# Designing a minibinder for SPRY domain-containing protein 7

The edge of a beta sheet poses two chemical problems at once. Its backbone offers hydrogen bonds that depend on precise alignment, while the nonpolar side chains beside it need a complementary surface to shield them from water. A 67-residue minibinder faced such a site on SPRY domain-containing protein 7. Every structure and binding outcome described here was computed, not measured.

Target sequence: MGEKYGDRNDVVIVKSGKRICGTGSALSNAPIAQDKAYFEIKLQSTGVWGVGLATKLCDMSTVPLGNNKDSWVIRHDGVLYHNNEEKGKLPEVPQEGDILGLTYDHVELNFFLNGKPLNNPLMGIKGTVFPVFYGQ

Starting binder sequence: QEVDPSVPWLQWTMIFYLSSEEAVERLRESARELSESNEDIRAFPSASKLPDGETYKLDIDIYIRQN

This is the structural model for those sequences.
Amino acid sequence: MGEKYGDRNDVVIVKSGKRICGTGSALSNAPIAQDKAYFEIKLQSTGVWGVGLATKLCDMSTVPLGNNKDSWVIRHDGVLYHNNEEKGKLPEVPQEGDILGLTYDHVELNFFLNGKPLNNPLMGIKGTVFPVFYGQ
Amino acid sequence: QEVDPSVPWLQWTMIFYLSSEEAVERLRESARELSESNEDIRAFPSASKLPDGETYKLDIDIYIRQN
């Protein structure tokens, strides 16, 4: 689906990254190179958290992520953040036991809750990005 | 011990759907590197092949120590 490095549309490559503090981290060993990438997060516990995409320039030392221009996240309260600005709010707040799905096609980062599309895209993501998460 | 139950941990399972063993192994390596490089993260990858014979499912159980 769409443009990609190489010829496989279902490959997600996550590049190695470093967590700078005890709460934020990135899976940056394989960048999102596939024309349309998909991954899920099954929420196994309650807490203060976020998940999304970040560039390699993202400062992981200051959480919550989405606080800078290099990260785009959904946080535990269903609010979407980029550049320390609220960019939207999902109509349903993710709960323990839910499966949160993320798709990225290099235009939109879209969210699904238990398979249901939520139609709240994050836009304006540029450059090579990686899955990122934090917990507090 | 990898996940000390006497401290609070935030837990997720990240789930990837991949088309090759190479992609699976890159993610396994990323998970291992996270665990080795950050004492507050534990990541446990587990792979399986889906019934279509072409798709690999990779689960990464992630624990983040709450500070």

In the starting model, the binder's first strand paired with the target backbone at E40, K42, Q44 and S45. Binder residues L10, W12, M14 and F16 lay against a nonpolar target surface that included L27, F39, W49 and F133, with further contacts from the helix and third strand. This was the initial working design, meaning the best so far, on which variants were built until one improved on it.

1. L to S at position 10, together with I to E at position 64, was disfavored by the calculation. L10 had rested on target W49, and I64 on target F133 and G135. Serine only grazed target Q44, glutamate found no lasting partner, and the shifted binder lost its backbone pairing with Q44 and S45. Removing nonpolar cover probably hurt, though the two effects were not separated.

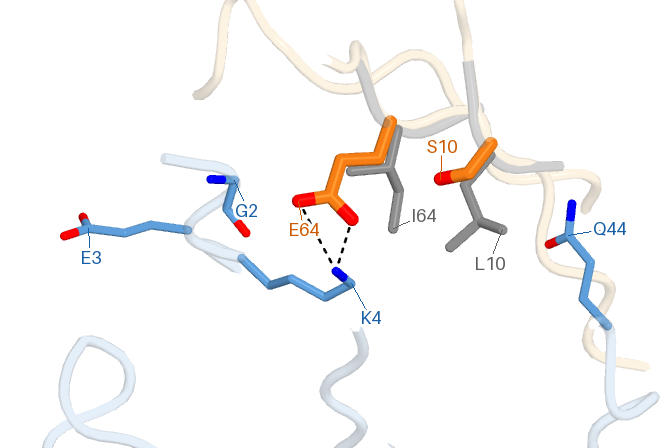
Substitutions L to S at position 10 and I to E at position 64, with old side chains in gray overlaid on the new pose, new ones in orange, and target G2, E3, K4 and Q44 in blue. In every panel, a dashed line is a polar contact in that particular model; only those that persist from model to model count as bonds in the text.

2. With F to V at position 16, predicted affinity fell sharply. The phenyl ring had nestled against target L27, F39 and P131, whereas the valine variant could not be placed reliably. Valine was presumably too short to span that patch.

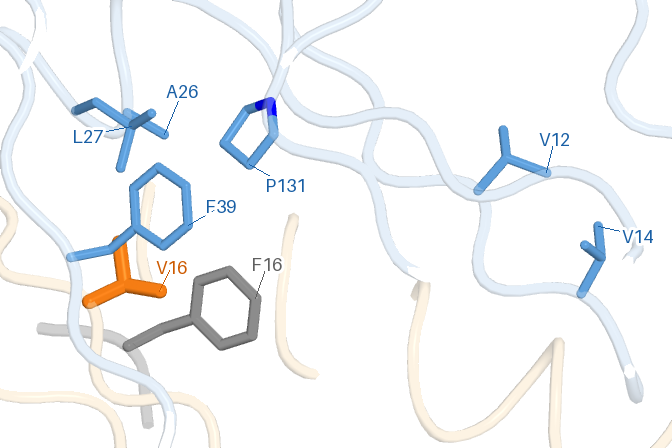
F to V at position 16, with target L27, F39 and P131.

3. E to H at position 33 left predicted binding about the same. The glutamate, on the binder's helix, had no persistent target contact, and histidine merely brushed target V11 in a shifted pose. The working design kept E33.

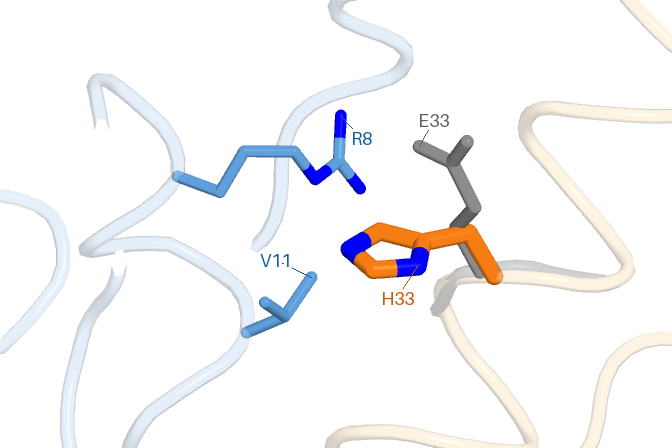
E to H at position 33 near target R8 and V11, with the old binder overlaid on the new pose.

4. E to A at position 33 was predicted to be harmless, but brought no gain and was not kept. Neither side chain engaged the target steadily, suggesting that this design depended little on the charge there.

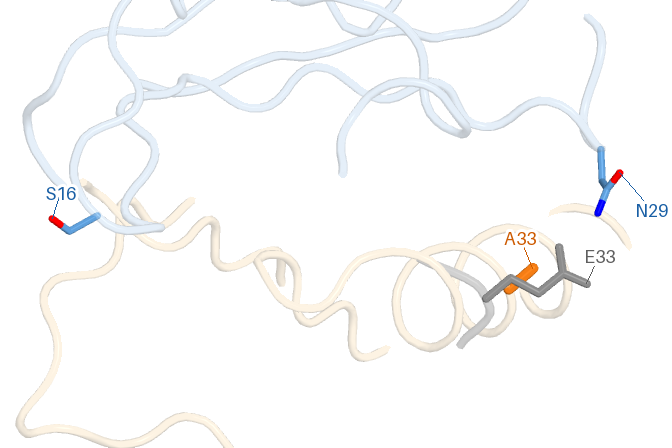
E to A at position 33, with target S16 and N29.

5. Combining Q to D at position 11 with F to K at position 16 made predicted binding far weaker. Q11 had paired with target Q44 and S45, and F16 had covered the patch around target F39. No dependable pose remained. Putting a charge on that nonpolar patch was a plausible cause, although aspartate also tends to suit strands poorly.

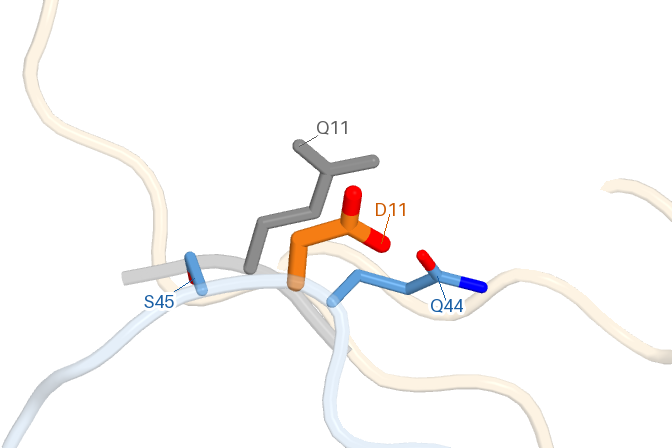
Q to D at position 11, with target Q44 and S45.

6. M to I at position 14 lowered predicted affinity. Methionine had reached target L27, F39, I41 and F133, but isoleucine retained only I41 and F133 as the pose moved. Both are hydrophobic, so methionine's length and flexibility probably made the difference.

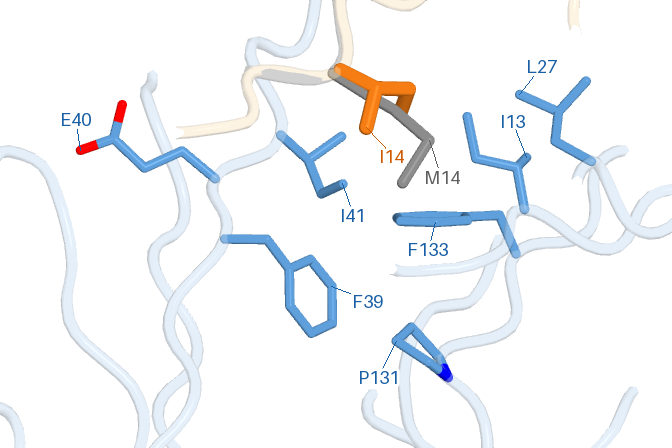
M to I at position 14, among target L27, F39, I41 and F133.

7. I to L at position 15 was strongly disfavored by the calculation. I15 had leaned on target E40 and shared backbone hydrogen bonding with it. The leucine variant yielded no trustworthy pose, so no new contacts could explain the size of the effect. Isoleucine's branching close to the backbone may have helped keep the strand extended.

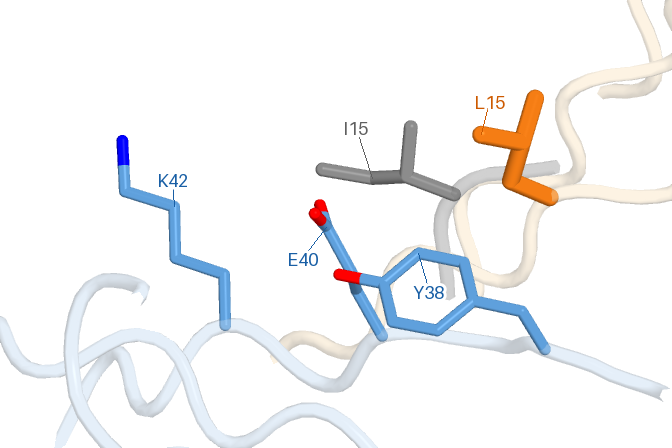
I to L at position 15, with target Y38, E40 and K42.

8. T to R at position 13 plus S to L at position 30 was predicted to be very harmful. T13 had hydrogen-bonded to target K42 and Q44, while S30 sat against target N29. With both small polar residues enlarged, the binder's placement became uncertain. Either substitution could have been responsible.

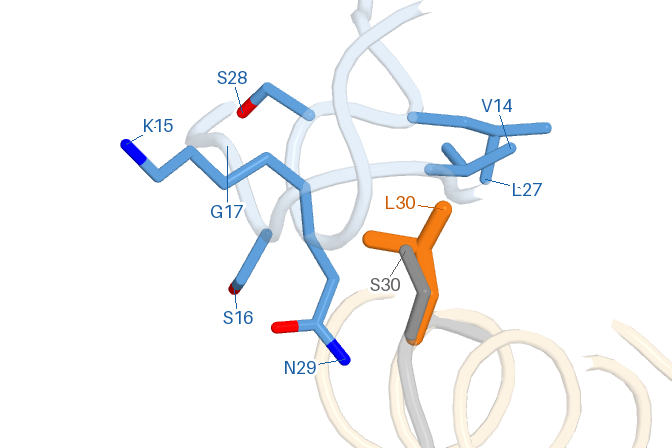
S to L at position 30 near target L27, S28 and N29, with the variant overlaid on the earlier pose.

9. After I to A at position 41 and I to V at position 64, predicted binding was weaker. Alanine lost a marginal contact with target S25, while valine still met target F133 and G135. The pose shifted, separating binder W12 from target L43 and binder M14 from target I41. Trimming these side chains may have reduced support for the first strand.

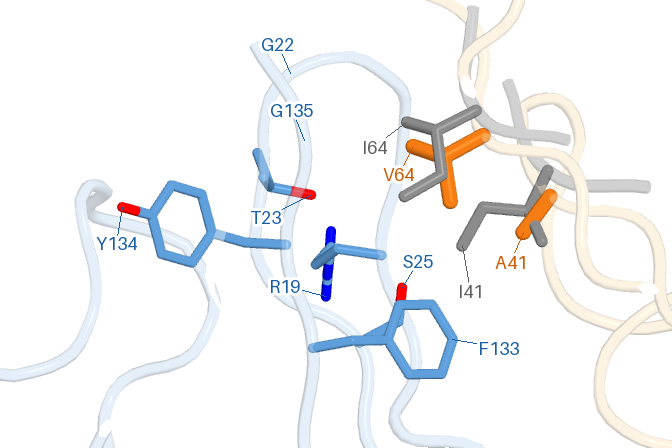
I to A at position 41 and I to V at position 64, with target S25, F133 and G135.

10. A to R at position 23 and R to V at position 65 together reduced predicted affinity. Neither original residue had a steady target contact, and of the replacements only R23 skimmed the target, at Q34. Yet the binder moved, L10 left target W49, and Q11 lost its hydrogen bonds to target S45. The cost appeared to be indirect.

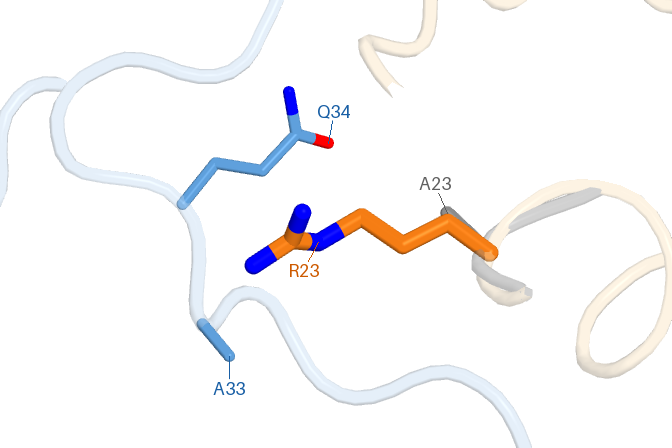
A to R at position 23 near target A33 and Q34, with the old binder overlaid on the new pose.

11. The variant with F to Y at position 16 and N to S at position 38 was disfavored by the calculation. Tyrosine left the patch of target L27, F39 and P131 and only grazed V11 and Y38. The shifted binder gained a hydrogen bond to target K15 but lost contacts with W49 and S45. Position 38 had no steady partner either way, so the cost of burying tyrosine's hydroxyl was a plausible, though unisolated, cause.

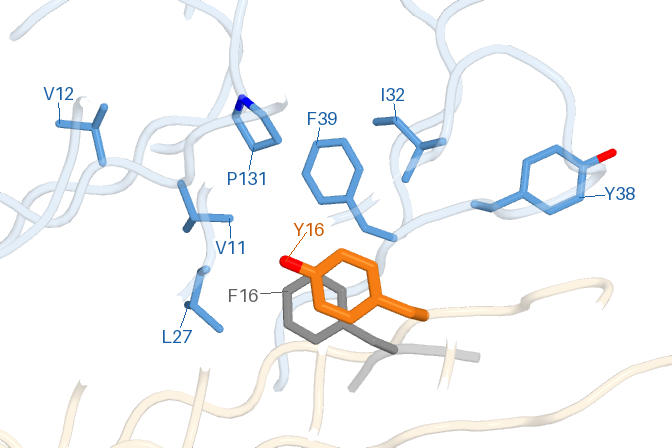
F to Y at position 16, with target V11, L27, Y38, F39 and P131.

12. E to Q at position 29 made no appreciable difference to predicted affinity. Acid and amide alike made only glancing contact with target N29, and the working design stayed as it was.

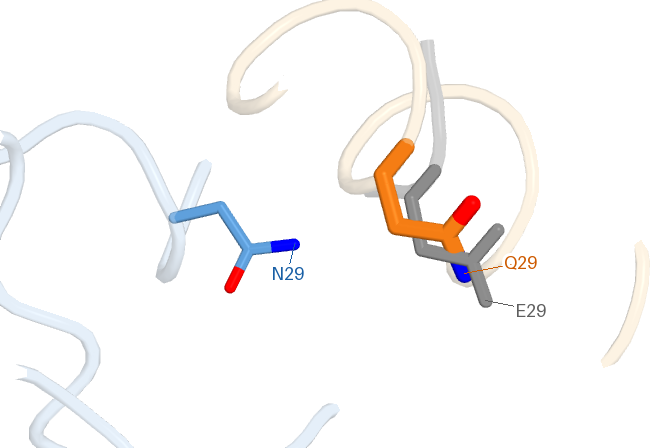
E to Q at position 29, beside target N29.

13. T to R at position 13, on its own, weakened predicted binding. Arginine kept the backbone pairing with target K42, lay against K42 and Q44, and bonded to Q44 through its backbone. However, threonine's side-chain hydrogen bond to Q44 was gone and the pose shifted. The milder loss than in variant 8 suggested that leucine at position 30 had added to the damage there.

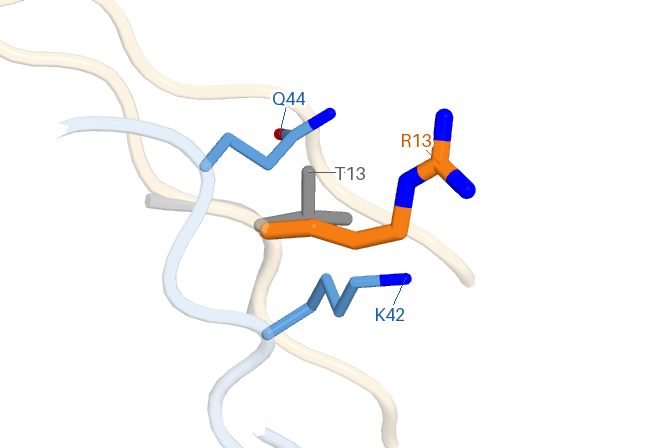
T to R at position 13, with target K42 and Q44.

14. With Q to H at position 11 and L to I at position 34, predicted affinity rose sharply. Histidine preserved glutamine's contacts with target Q44 and S45. L34 had only brushed target S25, L27 and F133, whereas isoleucine settled against S25 and F133, and the adjusted pose brought binder R26 onto target N29. A better-seated helix could explain the gain, but neither substitution was tested alone. Both entered the working design.

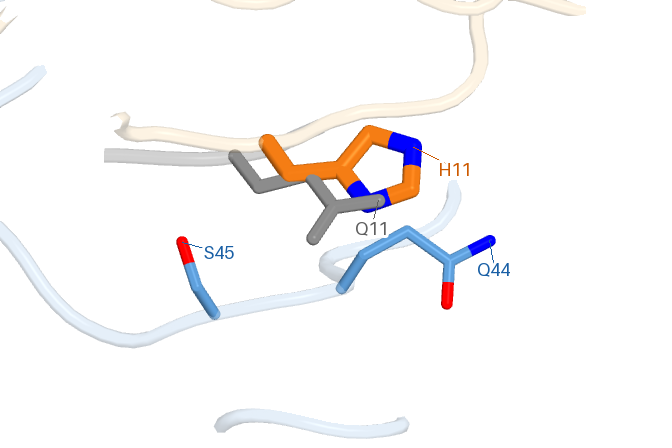
Q to H at position 11, with target Q44 and S45.

15. I to Y at position 34 was predicted to be harmful. Tyrosine traded target S25 and F133 for I20 and A26, including a hydrogen bond to the A26 backbone. As the binder moved, F16 lost target L27 and P131, and R26 lost target N29. The bulky ring seemed to win its contacts at the expense of the wider fit.

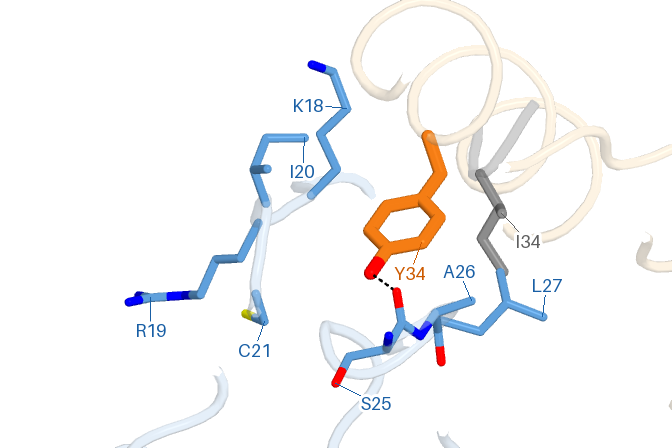
I to Y at position 34, with target I20, S25, A26 and L27.

16. W to M at position 12 strengthened predicted binding. Tryptophan had touched target I41, L43, W49, F133 and Y134. Methionine kept I41 and W49 and newly reached V51, while binder S30 gained a hydrogen bond to target N29. A flexible chain may have fitted this spot better than a broad, rigid ring, despite having fewer neighbors. M12 was carried forward.

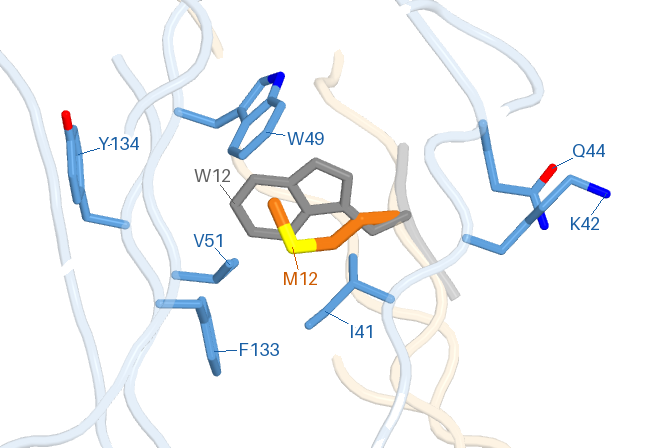
W to M at position 12, among target I41, W49, V51, F133 and Y134.

17. When H to V at position 11 was paired with I to L at position 62, predicted affinity fell. Local contacts survived, with target Q44 and S45 at the first position and target F133 at the second. The pose shifted, however, taking binder M12 off target V51, and binder M14 and F16 off target L27. That looser packing probably mattered, whichever substitution caused it.

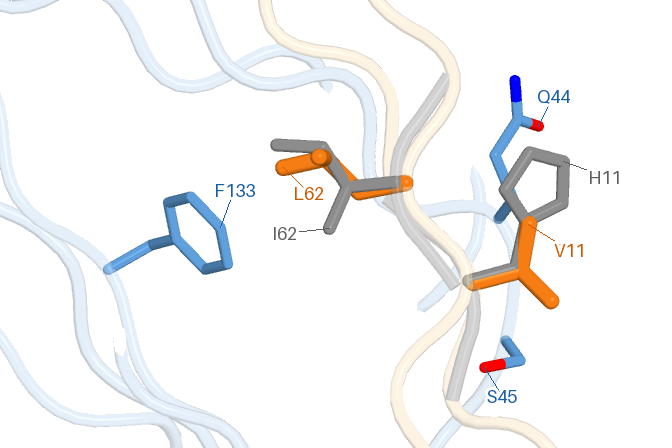
H to V at position 11 and I to L at position 62 near target Q44, S45 and F133, with the old binder overlaid on the new pose.

18. F to E at position 16, with I to V at position 62, was heavily disfavored by the calculation. Glutamate abandoned the nonpolar patch for a salt bridge with target R8, and position 62 moved from target F133 to I13. Other new contacts formed, but packing on target L27 and V51 was lost. The ion pair was apparently a poor exchange for the buried ring, though valine's share remained unknown.

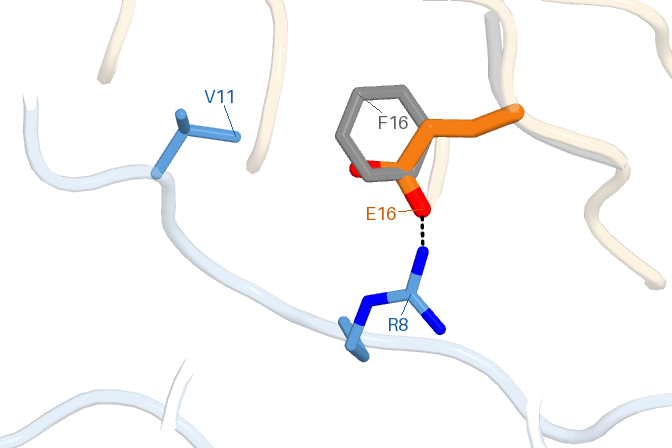
F to E at position 16 near target R8 and V11, with the old binder overlaid on the new pose.

19. T to R at position 13, now in the updated working design, lowered predicted affinity. Arginine retained only the backbone pairing with target K42, and binder M14 lost target F133. As in variant 13, the likely costs were threonine's hydrogen bond to target Q44 and its natural preference for strands.

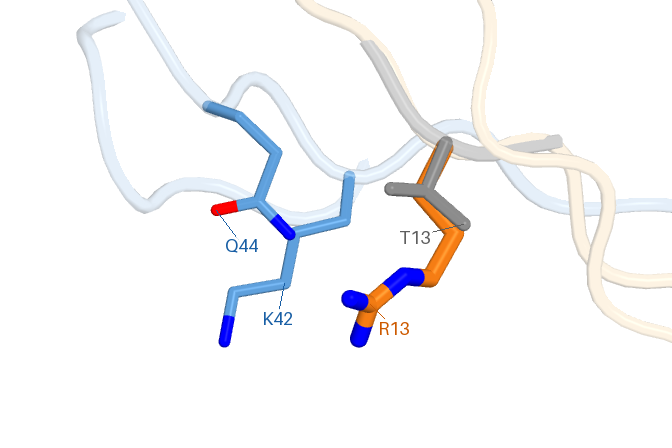
T to R at position 13, beside target K42 and Q44.

The best design overall was variant 16, carrying Q to H at position 11, W to M at position 12 and L to I at position 34. Its predicted binding was far stronger than that of the starting binder, and its interface was modelled with confidence.

Final binder sequence: QEVDPSVPWLHMTMIFYLSSEEAVERLRESAREISESNEDIRAFPSASKLPDGETYKLDIDIYIRQN

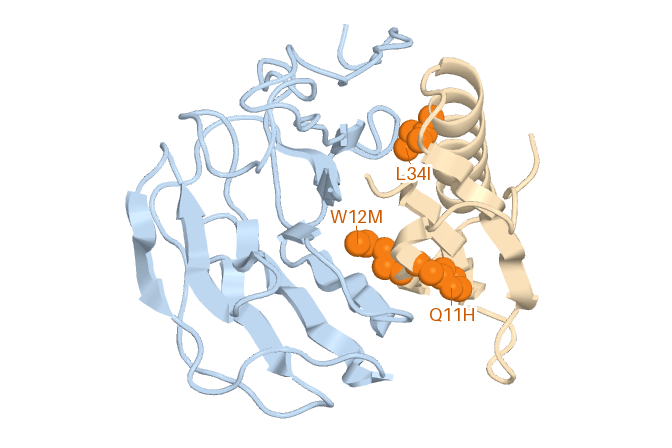
The final complex, with the target in pale blue, the binder in pale orange, and side chains that differ from the start as orange spheres.

The predictions favored a binder strand that paired with target E40, K42, Q44 and S45 through positions 11, 13 and 15, with threonine at 13 and isoleucine at 15. The alternating positions called for nonpolar side chains of particular shapes: flexible methionines at 12 and 14, and phenylalanine at 16 against target L27, F39 and P131. Around this core, the best model placed binder L10 on target W49 and isoleucines 34, 41, 62 and 64 on target F133, with I34 favored in combination with H11. Helix positions 29 and 33 tolerated the substitutions tried.

By these calculations, the things to avoid were small, polar or charged replacements for F16, arginine at 13, tyrosine at 34, and thinning the hydrophobic rim. Even conservative swaps at 14 and 15 were disfavored, and new polar contacts did not pay when they came with the loss of the central nonpolar packing.